# Reading a nanobody interface on a SigE family sigma factor

The target was a SigE family RNA polymerase sigma factor, or possibly one domain of it: MPVPRRTDRGGTGPGGTEPGALGRDGAGDGFEDFARASQRRLYRTAYLLCGDPESARDLTQTTLAKVFQHWRRVSAADRPEAYARTVLTRTYLAERRRRLRDLLAHTPIDVPRAAVGPELTVTLLAALARLPPRARAMVVLRYWEDLSVESVAGLLGCSESTVKSQCSRSLARLREQLGPAHVYTTQS

The starting binder was a nanobody: EVQLVESGGGLVQPGGSLRLSCAASGRGFEFLVLAWYRQAPGKGRELVAGITVNGRAFYADSVKGRFTISRDNAKNTLYLQMNSLRPEDTAVYYCAAGFAFLIGGGRGNPSKYQYWGQGTLVTVSS

This is the structural model for those sequences.
């Protein structure tokens, strides 16, 4: 996974982060340090949502570009990681809504296929890919990102009851597909 | 398939310390919630500590402040540092792992974990 080049800066200097320097470092720099620190985690989340490396890379890049566009506001708010996560998730869902619209208009959509193979990561991605995009986002936010039901509901603009019920149904589907009988480690 | 192998168990006096390790084989370690469970004679298997994919630890009340769980994804290894050990900590300790998506909110429920080690005995006795 390529880790960050400083070449993606939009006019802000690479050393503008507030890395504990004495005094105020108020230039609003620090995007490059944020991107470096966040890129791996954002990519891993994107990978679970998208199911393939290219789409995950594109989603991560789009997310970081949007964070960069709003960096002054985002960095002042003390929660740039939460903002990036919200942008990543909403960007993913908007793209999936566009794909559905294109399908209904008889426009072909390239749907990634799960890779053939017994590797556990491939099997997990295939199971996640069978969830509807919104339900997939809910379970990824709840159990991969470890967000509360309240936080997920706020991010997605739905009730906590909806998050609870959708997650419960989605976990049941994942368990059927991955099944304890298929993945149990027997004790000897 | 993920295989888990515990080590580090043994005999220790009350007040002593012990560090358990759990080595995992296979790919995908970074997608697993990891936990230590223990089972004392005549009792059910109970959660001791767990750690999420993001490194957030959770503990049974009986061990908070004495035990520290950690993970090293580069080495595919889960650790449990056990300090201030008590006779009631005597048990077989099991390493457990499961996908966060299969565990859901049931982090304390052993049936939600997909992979288990064979266990390592910890005895706390004079």
């Amino acid at each position: 996974m390529p880790v960050p080049r400083r070449t993606d800066r939009g006019g802000t200097g690479p050393g503008g982060t507030e890395p504990g320097a004495l005094g105020r470092d108020g230039a609003g720099d620090g995007f490059e340090d944020f991107a470096r620190a966040s890129q791996r985690r954002l990519y891993r989340t994107a990978y679970l949502l998208c199911g393939d490396p290219e789409s995950a890379r594109d989603l991560t890049q789009t997310t970081l570009a949007k964070v960069f566009q709003h960096w002054r506001r985002v960095s002042a708010a003390d929660r740039p990681e939460a903002y990036a996560r919200t942008v990543l998730t909403r960007t993913y869902l908007a793209e999936r809504r566009r794909r559905l619209r294109d399908l209904l208009a008889h426009t072909p959509i390239d749907v990634p296929r799960a890779a053939v193979g017994p590797e556990l990561t491939v099997t997990l991605l295939a199971a996640l890919a069978r969830l509807p995009p919104r339900a997939r986002a809910m379970v990824v936010l709840r159990y991969w990102e470890d967000l509360s039901v309240e936080s997920v509901a706020g991010l997605l603009g739905c009730s906590e009851s909806t998050v609870k019920s959708q997650c419960s149904r989605s976990l049941a589907r994942l368990r059927e597909q991955l099944g304890p009988a298929h993945v149990y480690t027997t004790q000897s | 398939e993920v295989q888990l192998v515990e080590s580090g168990g043994g005999l220790v006096q009350p007040g002593g310390s012990l560090r358990l390790s759990c080595a995992a084989s296979g790919r995908g370690f970074e997608f697993l919630v990891l936990a230590w469970y223990r089972q004392a004679p005549g009792k059910g298997r109970e959660l001791v500590a767990g750690i999420t994919v993001n490194g957030r630890a959770f503990y049974a009340d009986s061990v908070k402040g004495r035990f520290t769980i950690s993970r090293d994804n580069a080495k595919n290894t889960l650790y449990l540092q056990m300090n201030s050990l008590r006779p009631e900590d005597t048990a077989v300790y099991y390493c457990a792992a499961g996908f966060a998506f299969l565990i859901g909110g049931g982090r304390g429920n052993p049936s939600k974990y997909q992979y288990w080690g064979q266990g390592t005995l910890v005895t706390v006795s004079s």

Numbering runs sequentially along each chain, not by an antibody scheme. Every structure and outcome here reflects a computational prediction rather than an experiment.

The site was largely helical. It combined a hydrophobic patch, including target Leu120, Leu124, Tyr143 and Trp144, with charged residues such as Arg41, Asp146 and Arg175. Each trial mutated the incumbent, the best design so far. Mutated residues always belong to the binder, and their contact partners to the target.

## 1. p.Asn54Arg

Asn54, in CDR2, rested against Arg41. The mutation p.Asn54Arg rendered the binder neither more nor less potent in the prediction, so the start remained the incumbent. Arg54 reached Trp144 and formed a salt bridge with Glu145, a gain perhaps offset by the like charge of nearby Arg41.

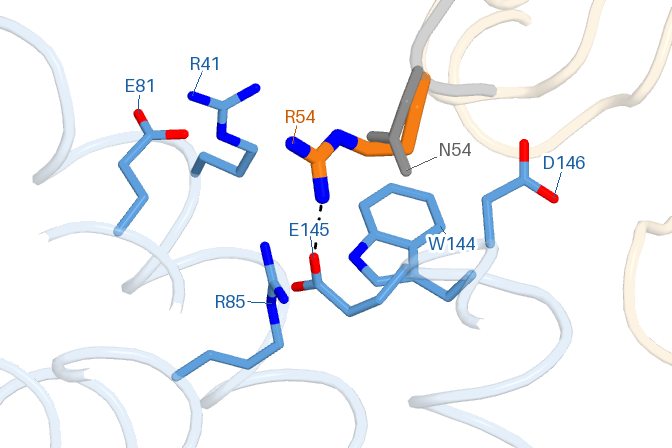
The p.Asn54Arg site, with the old side chain gray, the new one orange, and target residues including Arg41, Trp144 and Glu145 blue. In every panel, a dashed line is a polar contact in that particular model; the discussion ignores those that don't recur across predictions.

## 2. p.Phe99Tyr/p.Gly105Phe

In CDR3, Phe99 lay against Leu120 and Leu124, while Gly105 grazed Tyr143. With both mutations, predicted binding came out weaker than the incumbent's. No reliable pose emerged, though a hydroxyl among leucines could have been costly.

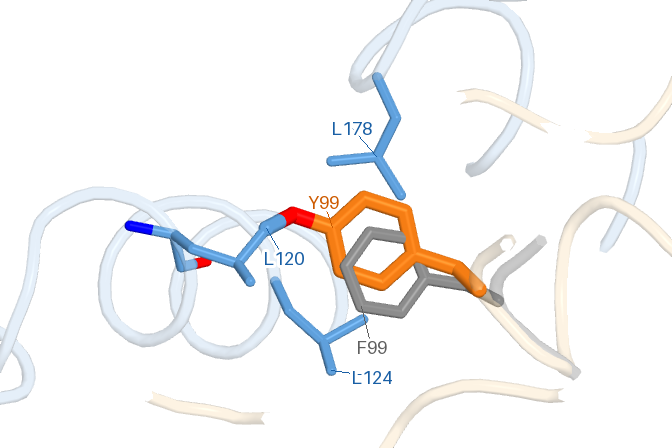
The p.Phe99Tyr site beside target Leu120, Leu124 and Leu178.

## 3. p.Thr52Gln

Thr52, in CDR2, made only glancing contact with Asp146. Glutamine seemed to diminish modelled affinity. The pose was uncertain, so crowding by the longer side chain is only a guess.

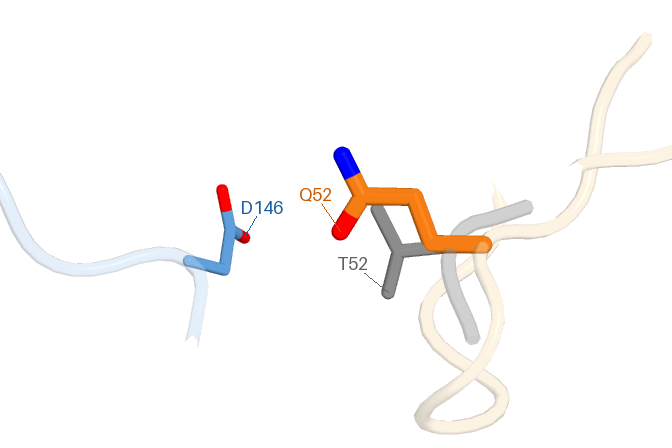
The p.Thr52Gln site beside target Asp146.

## 4. p.Arg27Trp/p.Tyr115Phe

Arg27 in CDR1 and Tyr115 in CDR3 each brushed Leu120. The pair was predicted to be detrimental to binding relative to the incumbent. Without a dependable pose, the contacts offered no explanation.

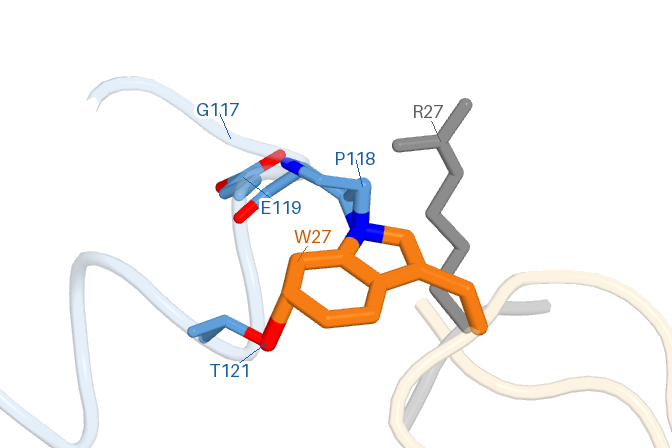
The p.Arg27Trp site near target Pro118, Glu119 and Thr121.

## 5. p.Leu102Ile/p.Gly105Asp

In CDR3, Leu102 leaned on Arg175 and Leu178, its backbone hydrogen-bonded to Arg175, and Gly105 skimmed Tyr143. These mutations rendered the binder more potent in the prediction, and it became the incumbent.

Ile102 kept leucine's contacts, while Asp105 added a salt bridge to Arg142 and a hydrogen bond to Tyr143. That pairing of a carboxylate with polar partners plausibly helped, although neither mutation was tested alone.

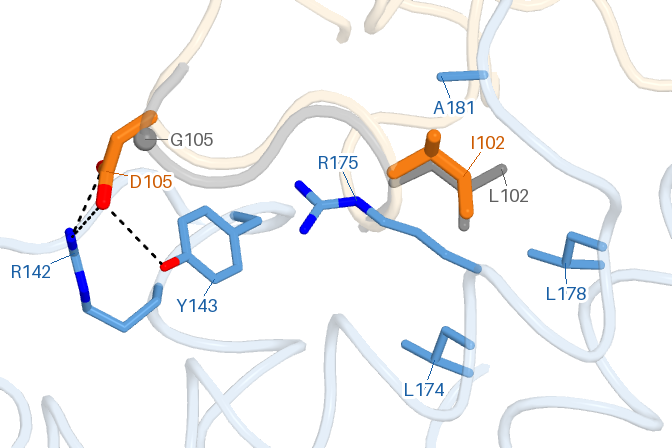
The p.Leu102Ile/p.Gly105Asp sites with target Arg142, Tyr143, Arg175 and Leu178.

## 6. p.Phe101Ile/p.Gly104Trp

CDR3's Phe101 nestled among Leu124, Leu128, Val139, Val140, Tyr143 and Leu174, while Gly104 lightly touched Tyr143, Leu171 and Arg175. With this pair, computed binding came out far weaker. No trustworthy pose remained. Isoleucine may have underfilled the hydrophobic pocket, tryptophan may have lacked room, or both.

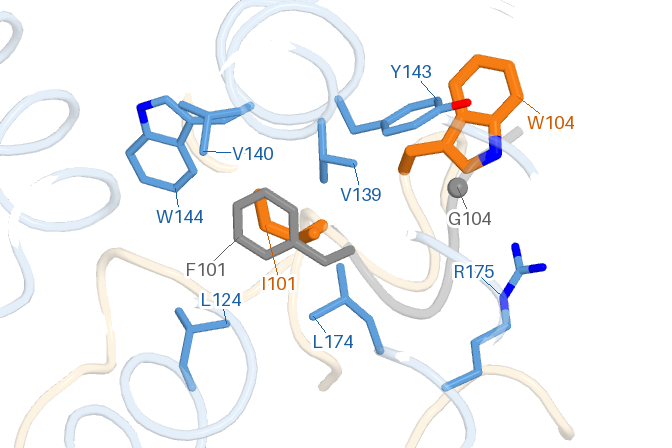
The p.Phe101Ile/p.Gly104Trp sites with target Leu124, Val140, Tyr143 and Arg175.

## 7. p.Phe99Tyr/p.Ile103Ala

Phe99 now contacted Leu120, Leu124 and Leu178, and its CDR3 neighbour Ile103 grazed Arg175. The mutations seemed to diminish predicted affinity sharply. The pose was unresolved. Tyrosine's polarity was again a suspect, but so was trimming Ile103.

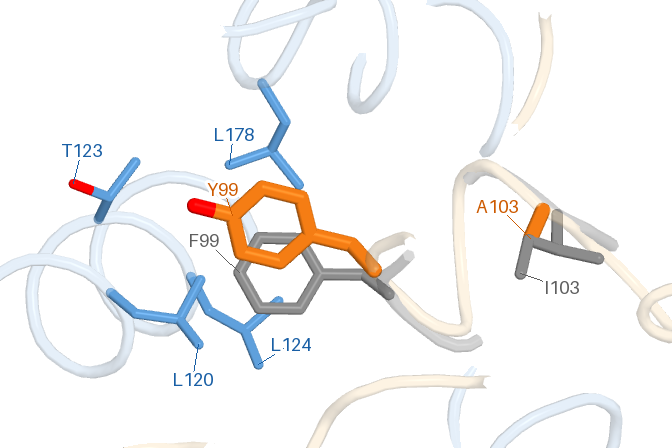
The p.Phe99Tyr/p.Ile103Ala sites with target Leu120, Leu124 and Leu178.

## 8. p.Val53Thr

Val53, in CDR2, sat against Trp144. Threonine was predicted to be roughly neutral for binding and was not carried forward.

Similar in shape to valine, Thr53 kept that contact and hydrogen-bonded to the Trp144 backbone, while its own backbone bonded to Arg41. Binder Glu30 gained a salt bridge to Arg44, but binder Trp116 lost contact with Tyr184. Gains and losses may have cancelled.

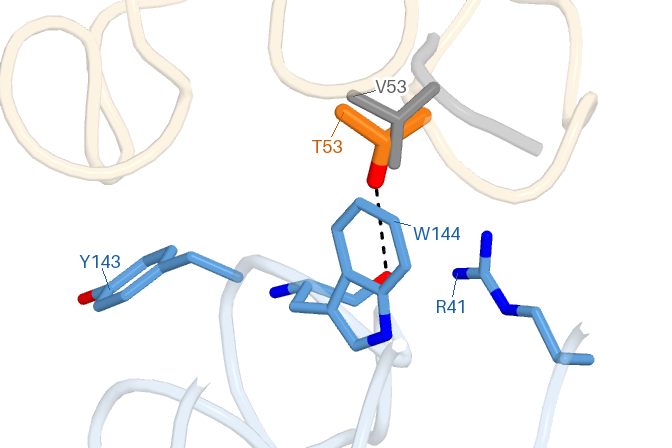
The p.Val53Thr site beside target Arg41, Tyr143 and Trp144.

## 9. p.Asn54Arg

In this incumbent, Asn54 hydrogen-bonded to the Trp144 backbone. Arginine made the binder more potent in the model, and this variant took over as incumbent.

Arg54 preserved the bond and spread across Arg41, Trp144, Glu145 and Asp146, despite Arg41's like charge. Binder Thr52 gained a hydrogen bond to Asp146, and binder Glu30 a salt bridge to Arg44. Since the same mutation was neutral in trial 1, its value apparently depended on the intervening CDR3 changes.

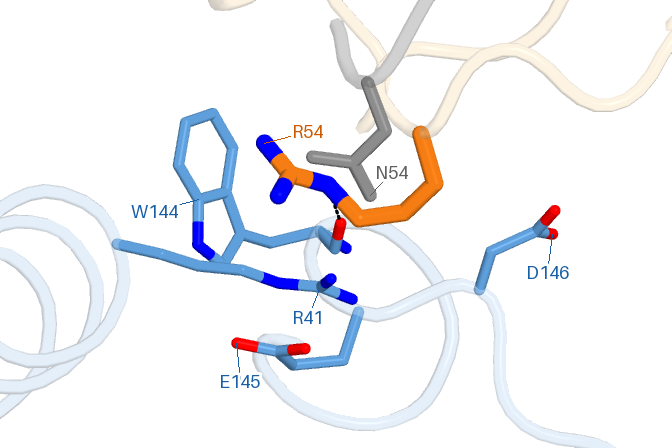
The p.Asn54Arg site with target Arg41, Trp144, Glu145 and Asp146.

## 10. p.Arg27Phe/p.Phe31Met

In CDR1, Arg27 brushed Glu119 and Leu120, while Phe31 pressed against Leu48, Leu124 and Trp144. With both replaced, predicted binding came out about equal, and the incumbent stayed. Phe27 settled onto Leu120, whereas Met31 kept Leu124 and Trp144 but lost Leu48, possibly an even hydrophobic trade.

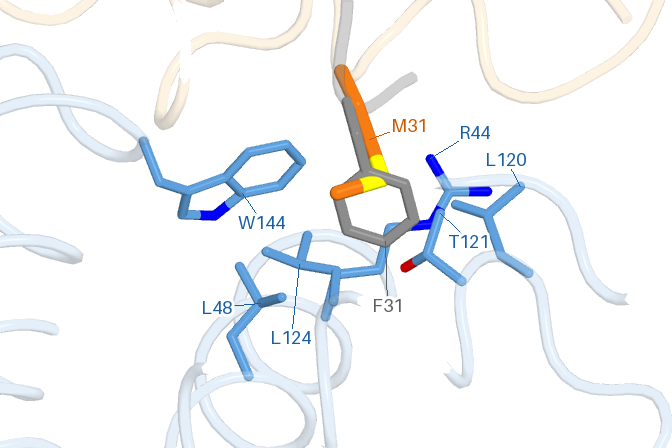
The p.Phe31Met site with target Leu48, Leu124 and Trp144.

## 11. p.Tyr113Trp

Tyr113, in CDR3, only just reached Val183. Tryptophan seemed to lower computed affinity. Trp113 made similarly faint contact with Ala181, so the contacts did not explain the loss.

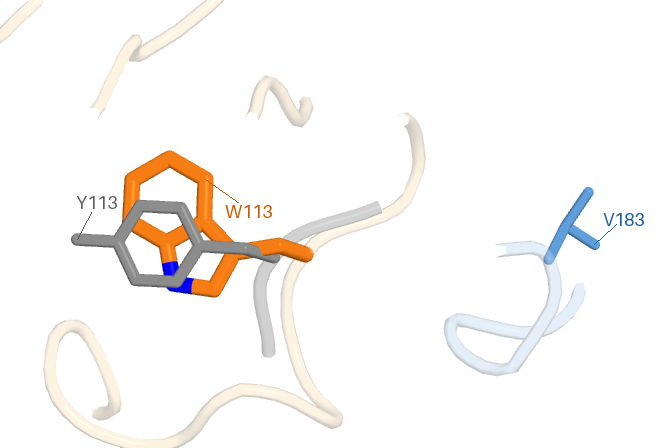
The p.Tyr113Trp site near target Val183.

## 12. p.Ile103Gln/p.Lys112Ser

In CDR3, the Ile103 backbone hydrogen-bonded to Arg175, and Lys112 held a like charge near that arginine. The pair was predicted to be strongly detrimental to binding.

Gln103 merely grazed Arg175, and Ser112 found no stable partner. Farther away, binder Glu30 lost its salt bridge and binder Arg54 its bond to Trp144. Any relief from repulsion was apparently outweighed, perhaps by a change in how the loop sat.

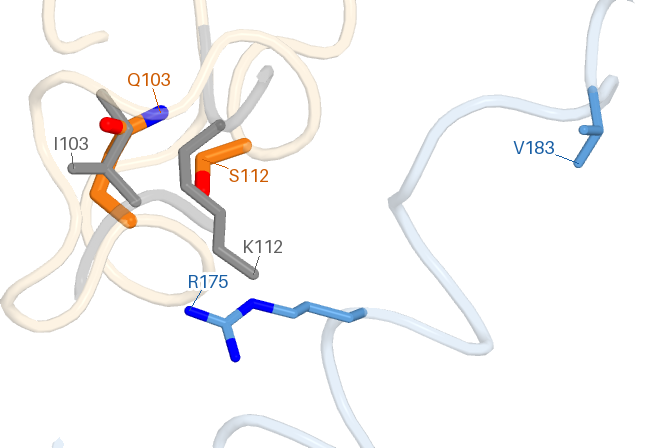
The p.Ile103Gln/p.Lys112Ser sites with target Arg175 and Val183.

## 13. p.Ala100Met/p.Tyr113Leu

Within CDR3, Ala100 was tucked against Tyr143 and Tyr113 skimmed Val183. These mutations rendered the binder far less potent in the prediction. No clear pose emerged. Methionine may have been too long for alanine's space, though losing Tyr113 could also have mattered.

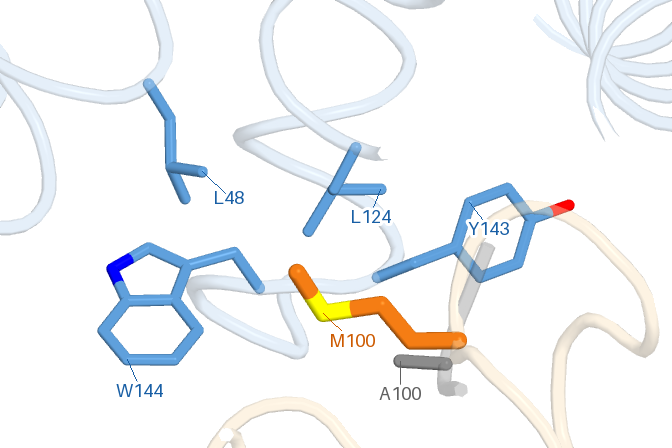
The p.Ala100Met site with target Leu48, Leu124, Tyr143 and Trp144.

## 14. p.Val53Thr/p.Phe99Ile

Val53 in CDR2 rested on Trp144, and Phe99 in CDR3 on Leu120. With this pair, modelled binding came out stronger, giving a new incumbent.

Thr53 stayed against Trp144 and hydrogen-bonded to the backbones of Tyr143 and Trp144. Ile99 touched both Leu120 and Leu178, suggesting that a branched aliphatic side chain suited those leucines. Threonine alone had been neutral, but that was before Arg54 arrived, so the credit could not be divided.

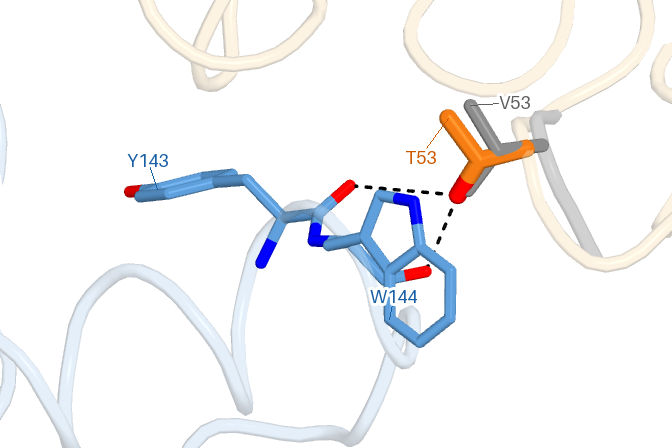
The p.Val53Thr site beside target Tyr143 and Trp144.

## 15. p.Gly28Lys/p.Tyr115Phe

Gly28 in CDR1 lightly touched Leu120 and Thr121, while Tyr115 in CDR3 had no consistent partner. The mutations seemed to diminish predicted affinity. The binder shifted, bringing Phe115 and Ile99 against target Tyr184 and leaving Lys28 without steady contact. The new position may have fitted less well overall.

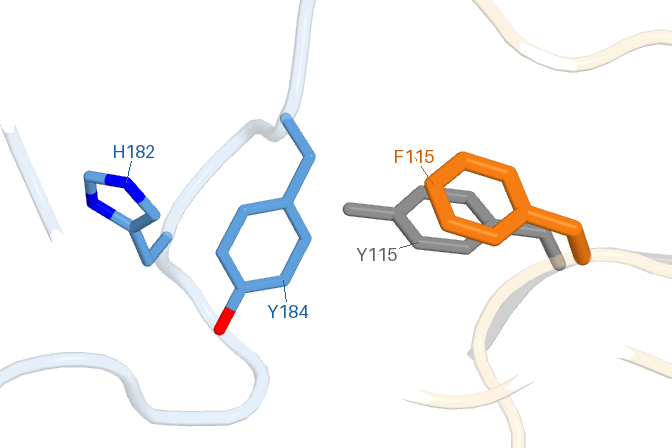
The p.Tyr115Phe site near target His182 and Tyr184.

## 16. p.Gly104Tyr/p.Tyr113Gly

In CDR3, Gly104 brushed Tyr143, Leu171 and Arg175, and Tyr113 grazed His182. The pair was predicted to be highly detrimental relative to the incumbent. The pose was unreliable, but crowding at 104 and a looser loop at 113 were both plausible causes.

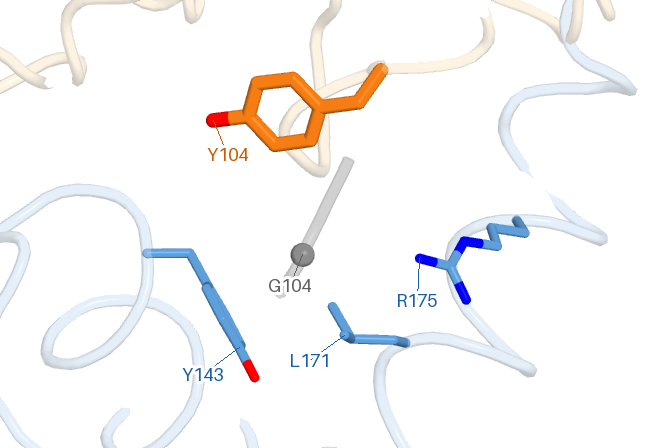
The p.Gly104Tyr site, overlaid on the earlier design's pose, with target Tyr143, Leu171 and Arg175.

## 17. p.Ile103Trp

Ile103, in CDR3, made only marginal contact with Arg175. Tryptophan rendered the binder far less potent in the model. Trp103 found no lasting partner, and binder Ala100 and Asp105 lost their hold on Tyr143. Isoleucine may therefore have served mainly to shape the loop.

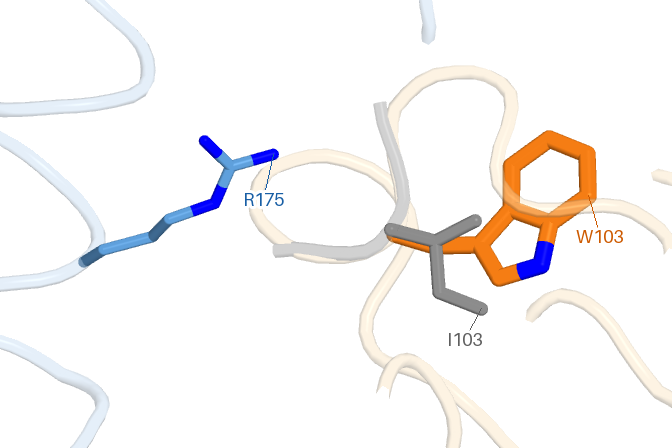
The p.Ile103Trp site near target Arg175.

## What this target wants from a binder

The top-ranked design came from trial 14: EVQLVESGGGLVQPGGSLRLSCAASGRGFEFLVLAWYRQAPGKGRELVAGITTRGRAFYADSVKGRFTISRDNAKNTLYLQMNSLRPEDTAVYYCAAGIAFIIGDGRGNPSKYQYWGQGTLVTVSS

It carried p.Val53Thr/p.Asn54Arg/p.Phe99Ile/p.Leu102Ile/p.Gly105Asp and was predicted to bind far better than the start, with a confidently modelled interface.

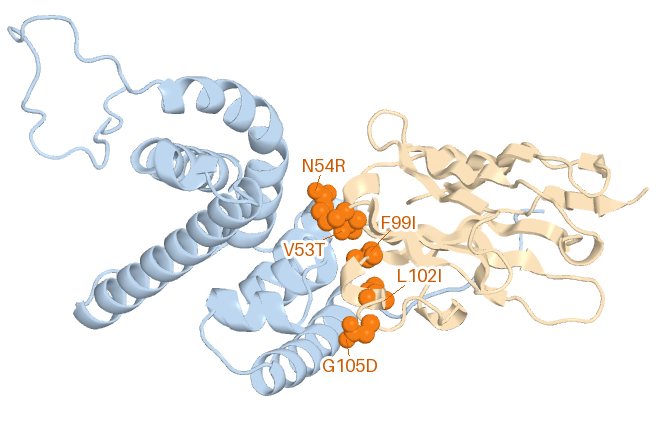
The final complex, with the target pale blue, the binder pale orange, and side chains that differ from the start as orange spheres.

The predictions favor a hydrophobic centre. Binder Phe101 sat in the pocket around target Leu124, Val140 and Tyr143, supported by binder Phe31, a small Ala100, and isoleucines at 99 and 102. Methionine at 31 was tolerated alongside Phe27.

Around that centre, they favor matched polar groups: an acid at binder position 105 for target Arg142 and Tyr143, and binder Thr53 and Arg54 for the target backbone around Trp144. Binder Thr52, Arg56 and Arg107 supplied partners for target Asp146.

They disfavor glutamine at binder position 52 and tryptophan at 103 or 113. Tyrosine at 99, isoleucine at 101 and bulk at 100 or 104 also looked risky, though only paired mutations tested them. Even binder residues that scarcely touched the target, such as Ile103 and Tyr113, were predicted to be costly to replace.